Interviewer: The target is a bacterial UPF0175 family protein: MTTVQIELPDEVVTLIGSEQKVREEAKEALVLNLVRKGAISRAKAAELLGMSLWDLPQLLARYEIPWFHYRKLDVEADLEMLRRRRG

The starting design is a 93-residue minibinder: SKEAVKSAFLFLVFGYPKEAVEALKGYSREEVAEILREVLKRLPPKVRRQVMEIVDMLVKGADPDEVMRLFEKHVRENKEGFFKFFRELKKLS

Predicted complex (target, then binder):
Amino acid sequence: MTTVQIELPDEVVTLIGSEQKVREEAKEALVLNLVRKGAISRAKAAELLGMSLWDLPQLLARYEIPWFHYRKLDVEADLEMLRRRRG
Amino acid sequence: SKEAVKSAFLFLVFGYPKEAVEALKGYSREEVAEILREVLKRLPPKVRRQVMEIVDMLVKGADPDEVMRLFEKHVRENKEGFFKFFRELKKLS
């Protein structure tokens, strides 16, 4: 686990609501951007965010990320994760 | 078993229809419907029918690409209904 410090305009913190919300949303947005770029799988994103695999489709929809028709990056790793987590 | 049914749908959600078909190998429609009975009761009637159409294809060992295409079509037609289905599957124990 790595902590990264960043400076943000005060307006960003105010618009989001709190520093805690900024931290949570920043982690979510960064991980999902890796999905959008094709750098990680959707299953890996759920692991990195510590969320149930069942919750990811709704999250992807909220970020307007298509959840079907992704190029599969590491099929064996995905399948192992899906078999292990089972939700 | 509940685990096999959950695994099948999780495989479909993540685009692994071949593994979804394999997960339900040897199950009947009736066995899966009984496992899902409480889940299905909480779904709108149209979503219930859509879920059972997917179950029928899975248990008969249909072409994985056809299963995936039908699943995608049904999810697009009723996103909120399928999101509810996924939340209910999460709770199934």

Where do they meet?

Designer: On a largely helical target surface, where Leu53, Trp54, Pro57, Trp67, Phe68, Leu79 and Leu82 offer hydrophobic contacts amid charged neighbours. Every structure and binding effect here, however plausible, is computed rather than measured.

Interviewer: Give a verdict on the binder's phenylalanine 14 to tyrosine: tighter, looser or the same?

Designer: Tighter, by prediction. The ring still lies against the target's Arg42, Ala43, Leu53, Leu56 and Leu82. Its new hydroxyl bonds to the Leu53 backbone, which probably outweighs the binder's lost hydrogen bonds to target Arg42 and His69. This becomes the incumbent, the design each step builds on until it is beaten.

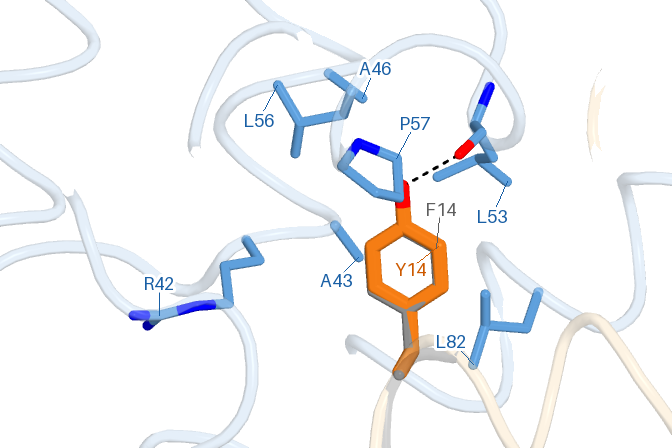
Phenylalanine 14 (gray) to tyrosine (orange), with target residues including Arg42 and Leu53 in blue. These views use one predicted model apiece and draw its polar contacts as dashes; the description keeps to bonds found in a majority of the models.

Interviewer: Would tyrosine 14 to glutamate strengthen binding?

Designer: No, it is predicted to weaken greatly, with no reliable placement of the binder. A charge probably suits the ring's mostly hydrophobic pocket poorly.

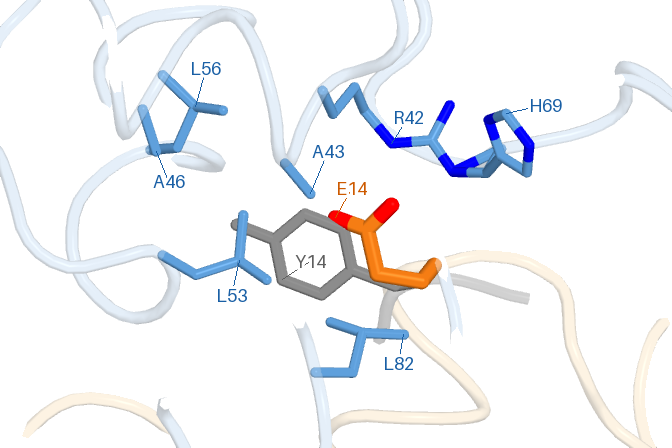
Tyrosine 14 to glutamate, with target Arg42, Leu53 and Leu82.

Interviewer: Is phenylalanine 86 to isoleucine favourable or unfavourable?

Designer: Neither; it looks neutral in the prediction. Isoleucine keeps target Trp54 but loses Trp67, while binder Val13 and Tyr14 gain backbone hydrogen bonds to target Arg42, perhaps compensating. The incumbent keeps phenylalanine.

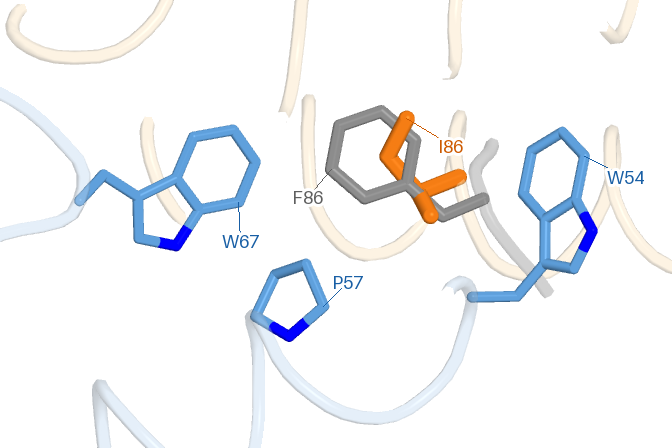
Phenylalanine 86 to isoleucine, with target Trp54, Pro57 and Trp67.

Interviewer: Your verdict on valine 13 to proline?

Designer: Looser, as modelled. Both residues touch target Trp67, so the contacts don't explain it. Proline lacks an amide hydrogen and may disturb the binder's first helix.

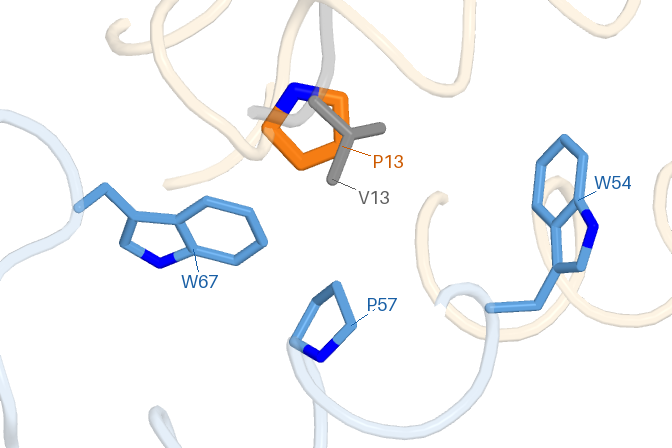
Valine 13 to proline, with target Trp54, Pro57 and Trp67.

Interviewer: If the binder carried serine 7 to aspartate, would it bind more strongly?

Designer: Yes, that is the prediction. Serine has no lasting partner, whereas aspartate forms a salt bridge with target Arg85, the likely source of the gain. Binder Tyr14 also gains a backbone hydrogen bond to target Arg42, though binder Phe86 leaves target Trp67. Asp7 joins the incumbent.

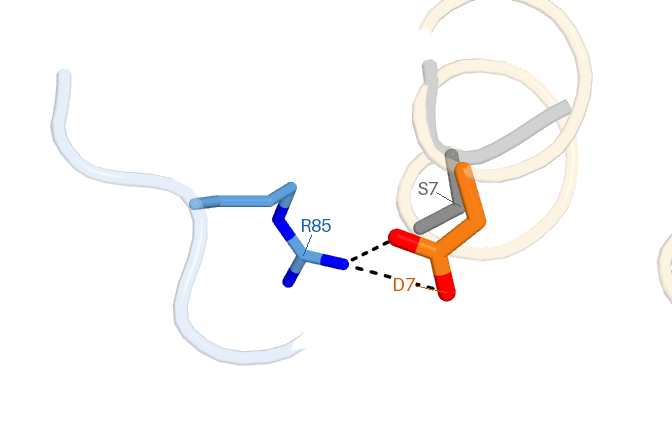
Serine 7 to aspartate, with target Arg85.

Interviewer: State whether valine 13 to alanine is favourable.

Designer: Unfavourable, as computed. Alanine retains the packing and backbone hydrogen bond with target Trp67 and adds a backbone bond to Arg42. Binder Phe86 shifts from target Pro57 to Trp67. No clear cause emerges, though alanine may fill the space less well.

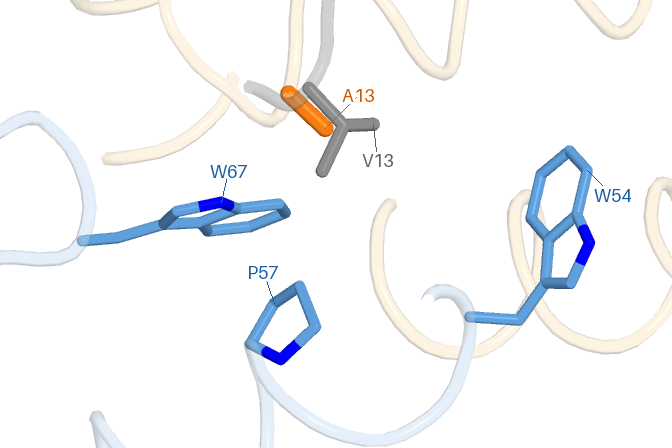
Valine 13 to alanine, with target Trp54, Pro57 and Trp67.

Interviewer: Tyrosine 14 to valine: tighter, looser or the same?

Designer: Much looser in the prediction, with no trustworthy bound arrangement. Valine is hydrophobic, but presumably too short for the pocket, and has no hydroxyl for the target's Leu53 backbone.

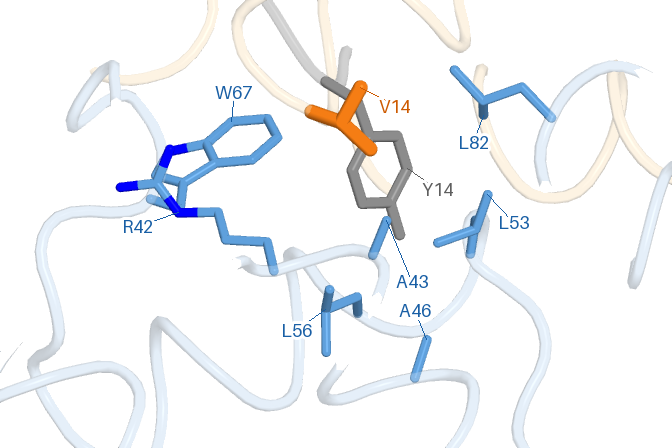
Tyrosine 14 to valine, with target Arg42, Leu53 and Trp67.

Interviewer: Would valine 67 to isoleucine, together with arginine 76 to glutamate, strengthen binding?

Designer: Yes, predicted binding gets much stronger, and both enter the incumbent. The contacts explain little. Binder position 67 has no stable target contact either way, position 76 goes from none to grazing target Phe68, and binder Glu72 gains packing against target His69. Better internal packing or charge balance might contribute, but neither replacement can be credited alone.

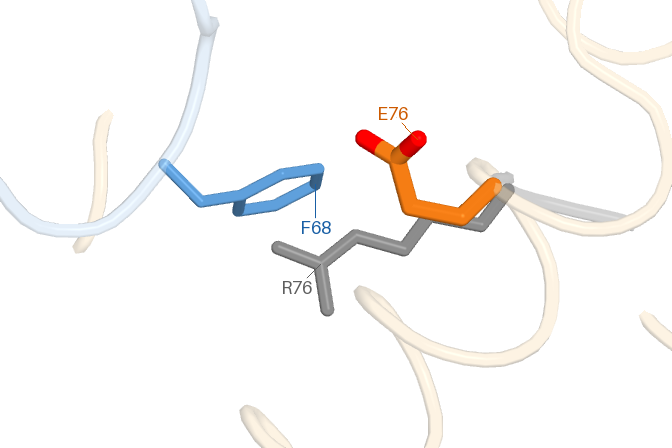
Arginine 76 to glutamate, with target Phe68.

Interviewer: Is glutamate 72 to arginine plus phenylalanine 83 to glutamate favourable?

Designer: Strongly unfavourable, as modelled. Arginine keeps target Phe68 but trades His69, hydrogen bond included, for Tyr70. The new glutamate loses target Pro57 while gaining Trp67 and a backbone bond to Gln58, and neighbouring contacts rearrange. Either replacement could be responsible.

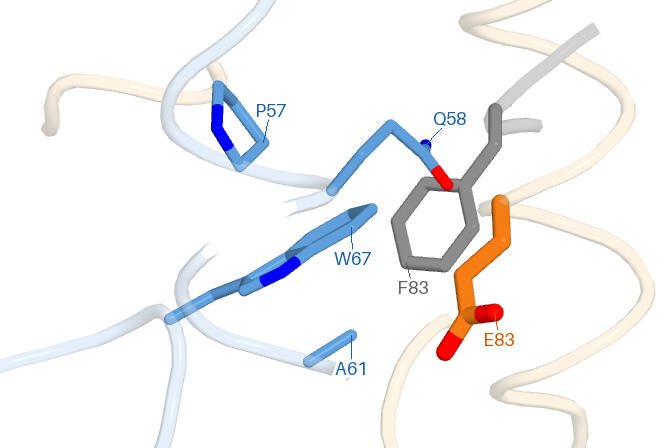
Phenylalanine 83 to glutamate, with target Pro57, Gln58 and Ala61.

Interviewer: What is the verdict on glutamate 3 to aspartate with tyrosine 14 to lysine?

Designer: Far looser, by prediction, and the binder's position becomes uncertain. Its Glu3 only brushes target Arg85, while its Tyr14 fills a pocket, so lysine is the likelier cause, though this step cannot separate them.

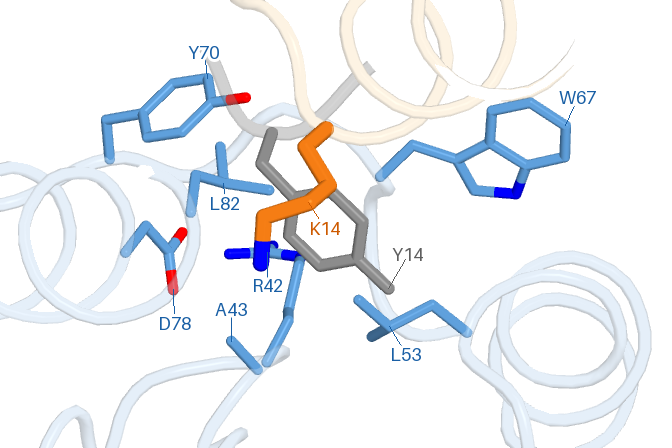
Tyrosine 14 to lysine, with target Arg42, Leu53 and Asp78.

Interviewer: Would glycine 15 to tyrosine make binding stronger?

Designer: No, it is expected to weaken sharply. The backbone hydrogen bond to target Lys72 survives and tyrosine adds packing on Phe68 and Lys72, but binder Phe11 loses target Arg83. This binder loop may need a backbone shape that glycine adopts more easily.

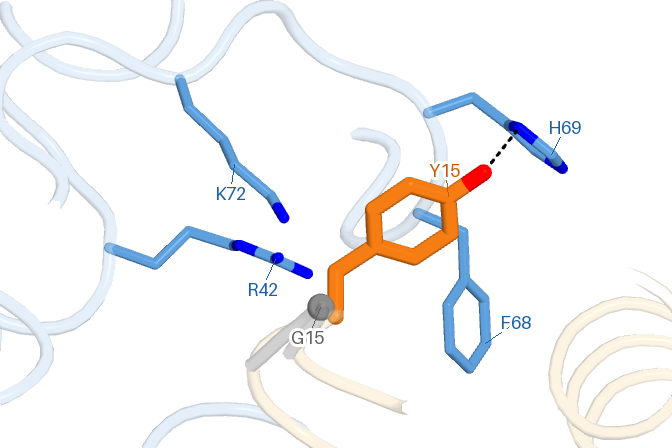
Glycine 15 to tyrosine, with target Phe68 and Lys72.

Interviewer: Is lysine 6 to aspartate favourable or unfavourable?

Designer: Unfavourable, in the prediction. Both touch target Trp54, but binder Leu10 loses target Leu82, while binder Lys90 gains packing on target Asp55. Lysine's long chain probably suits the tryptophan ring, and its own helix, better.

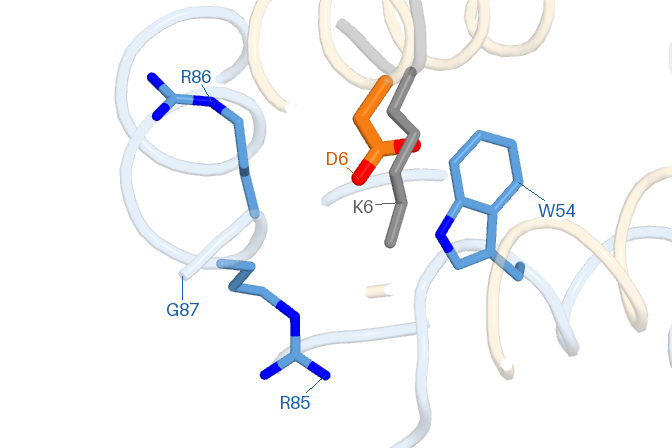
Lysine 6 to aspartate, with target Trp54 and Arg85.

Interviewer: On the present incumbent, is phenylalanine 86 to isoleucine tighter, looser or the same?

Designer: Far looser, as computed. Isoleucine keeps target Trp54 and swaps Pro57 for Trp67. Binder Val75, Phe82 and Phe83 also meet Trp67, while binder Tyr14 loses it and binder Glu72 loses target His69. That rearrangement may explain why a previously neutral replacement is costly in this background.

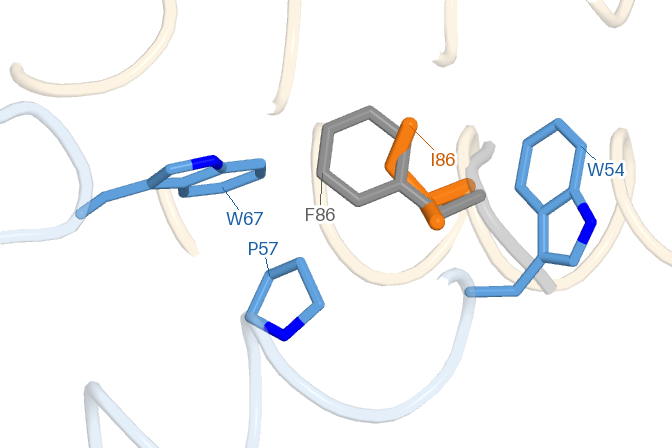
Phenylalanine 86 to isoleucine, with target Trp54, Pro57 and Trp67.

Interviewer: If the binder carried valine 75 to arginine, would it hold more strongly?

Designer: No, modelled binding weakens greatly. The side chain moves from target Phe68 to Trp67, and binder Glu72 lets go of target His69. A long, charged residue seems ill suited to this aromatic patch.

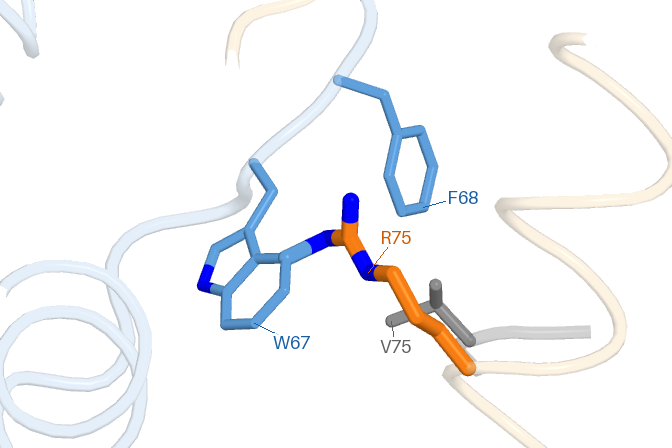
Valine 75 to arginine, with target Trp67 and Phe68.

Interviewer: State whether tyrosine 14 to lysine, on its own, is favourable.

Designer: Highly unfavourable, by prediction, with no dependable bound structure. Lysine therefore does harm without any change at position 3, plausibly by putting a charge where the ring meets target Leu53, Trp67 and Leu82.

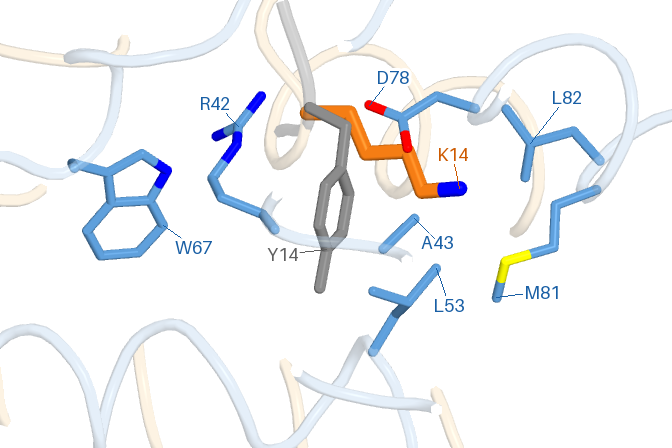
Tyrosine 14 to lysine, with target Leu53, Trp67 and Leu82.

Interviewer: Give a verdict on phenylalanine 83 to histidine: tighter, looser or the same?

Designer: Much looser in the prediction. Histidine keeps target Pro57 and Gln58 but misses Ala61, and binder Glu72 again loses target His69. The smaller, more polar ring probably covers this helix surface less well.

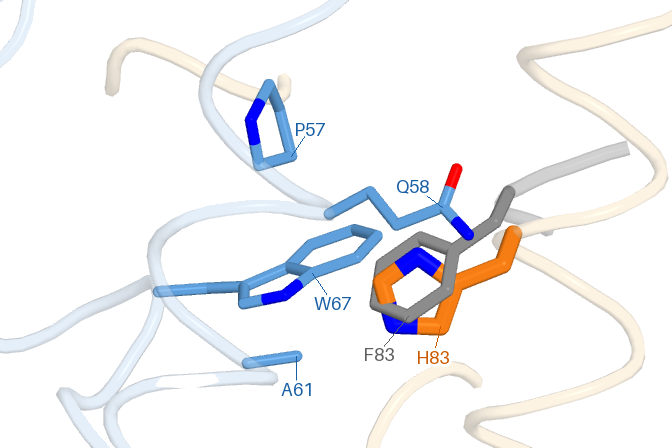
Phenylalanine 83 to histidine, with target Pro57, Gln58 and Ala61.

Interviewer: Would tyrosine 14 to phenylalanine with glutamate 80 to lysine strengthen binding?

Designer: No, it is predicted to weaken greatly, leaving no convincing placement. The hydroxyl that bonds to target Leu53 disappears, and a charge that skims target Gln58 is reversed. The starting design docks with Phe14, so the hydroxyl alone may not explain this.

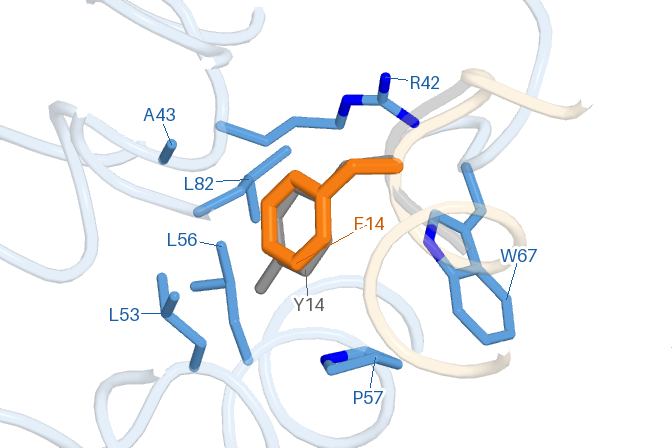
Tyrosine 14 to phenylalanine, with target Arg42, Leu53 and Leu82.

Interviewer: Which design comes out best overall?

Designer: The one carrying serine 7 to aspartate, phenylalanine 14 to tyrosine, valine 67 to isoleucine and arginine 76 to glutamate, predicted to bind far better than the start: SKEAVKDAFLFLVYGYPKEAVEALKGYSREEVAEILREVLKRLPPKVRRQVMEIVDMLVKGADPDEIMRLFEKHVEENKEGFFKFFRELKKLS

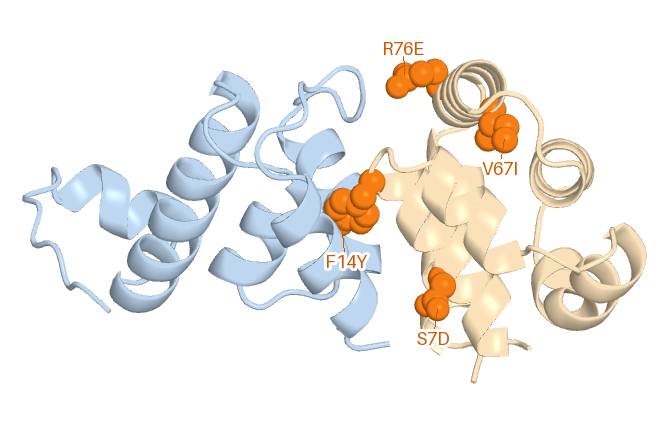
The final complex, with the target pale blue, the binder pale orange and the changed side chains as orange spheres.

Interviewer: What does this target want from a binder?

Designer: The predictions favour tyrosine at binder position 14, filling the pocket and bonding to the target's Leu53 backbone, and aspartate at 7, facing target Arg85. They favour phenylalanines at 83 and 86 over the target helix bearing Trp54, Pro57 and Ala61, valines at 13 and 75 against target Trp67 and Phe68, glycine at 15 and lysine at 6. Binder Ile67 and Glu76 are supported only as a pair. Binder Leu10, Phe11 and Tyr16 cover the target's Leu82 region but are never varied, and binder Glu72's bond to target His69 looks worth preserving.

They disfavour charged or small residues at 14, proline or alanine at 13, bulk at 15, aspartate at 6, arginine at 75, polar residues at 83 and, in the improved background, isoleucine at 86.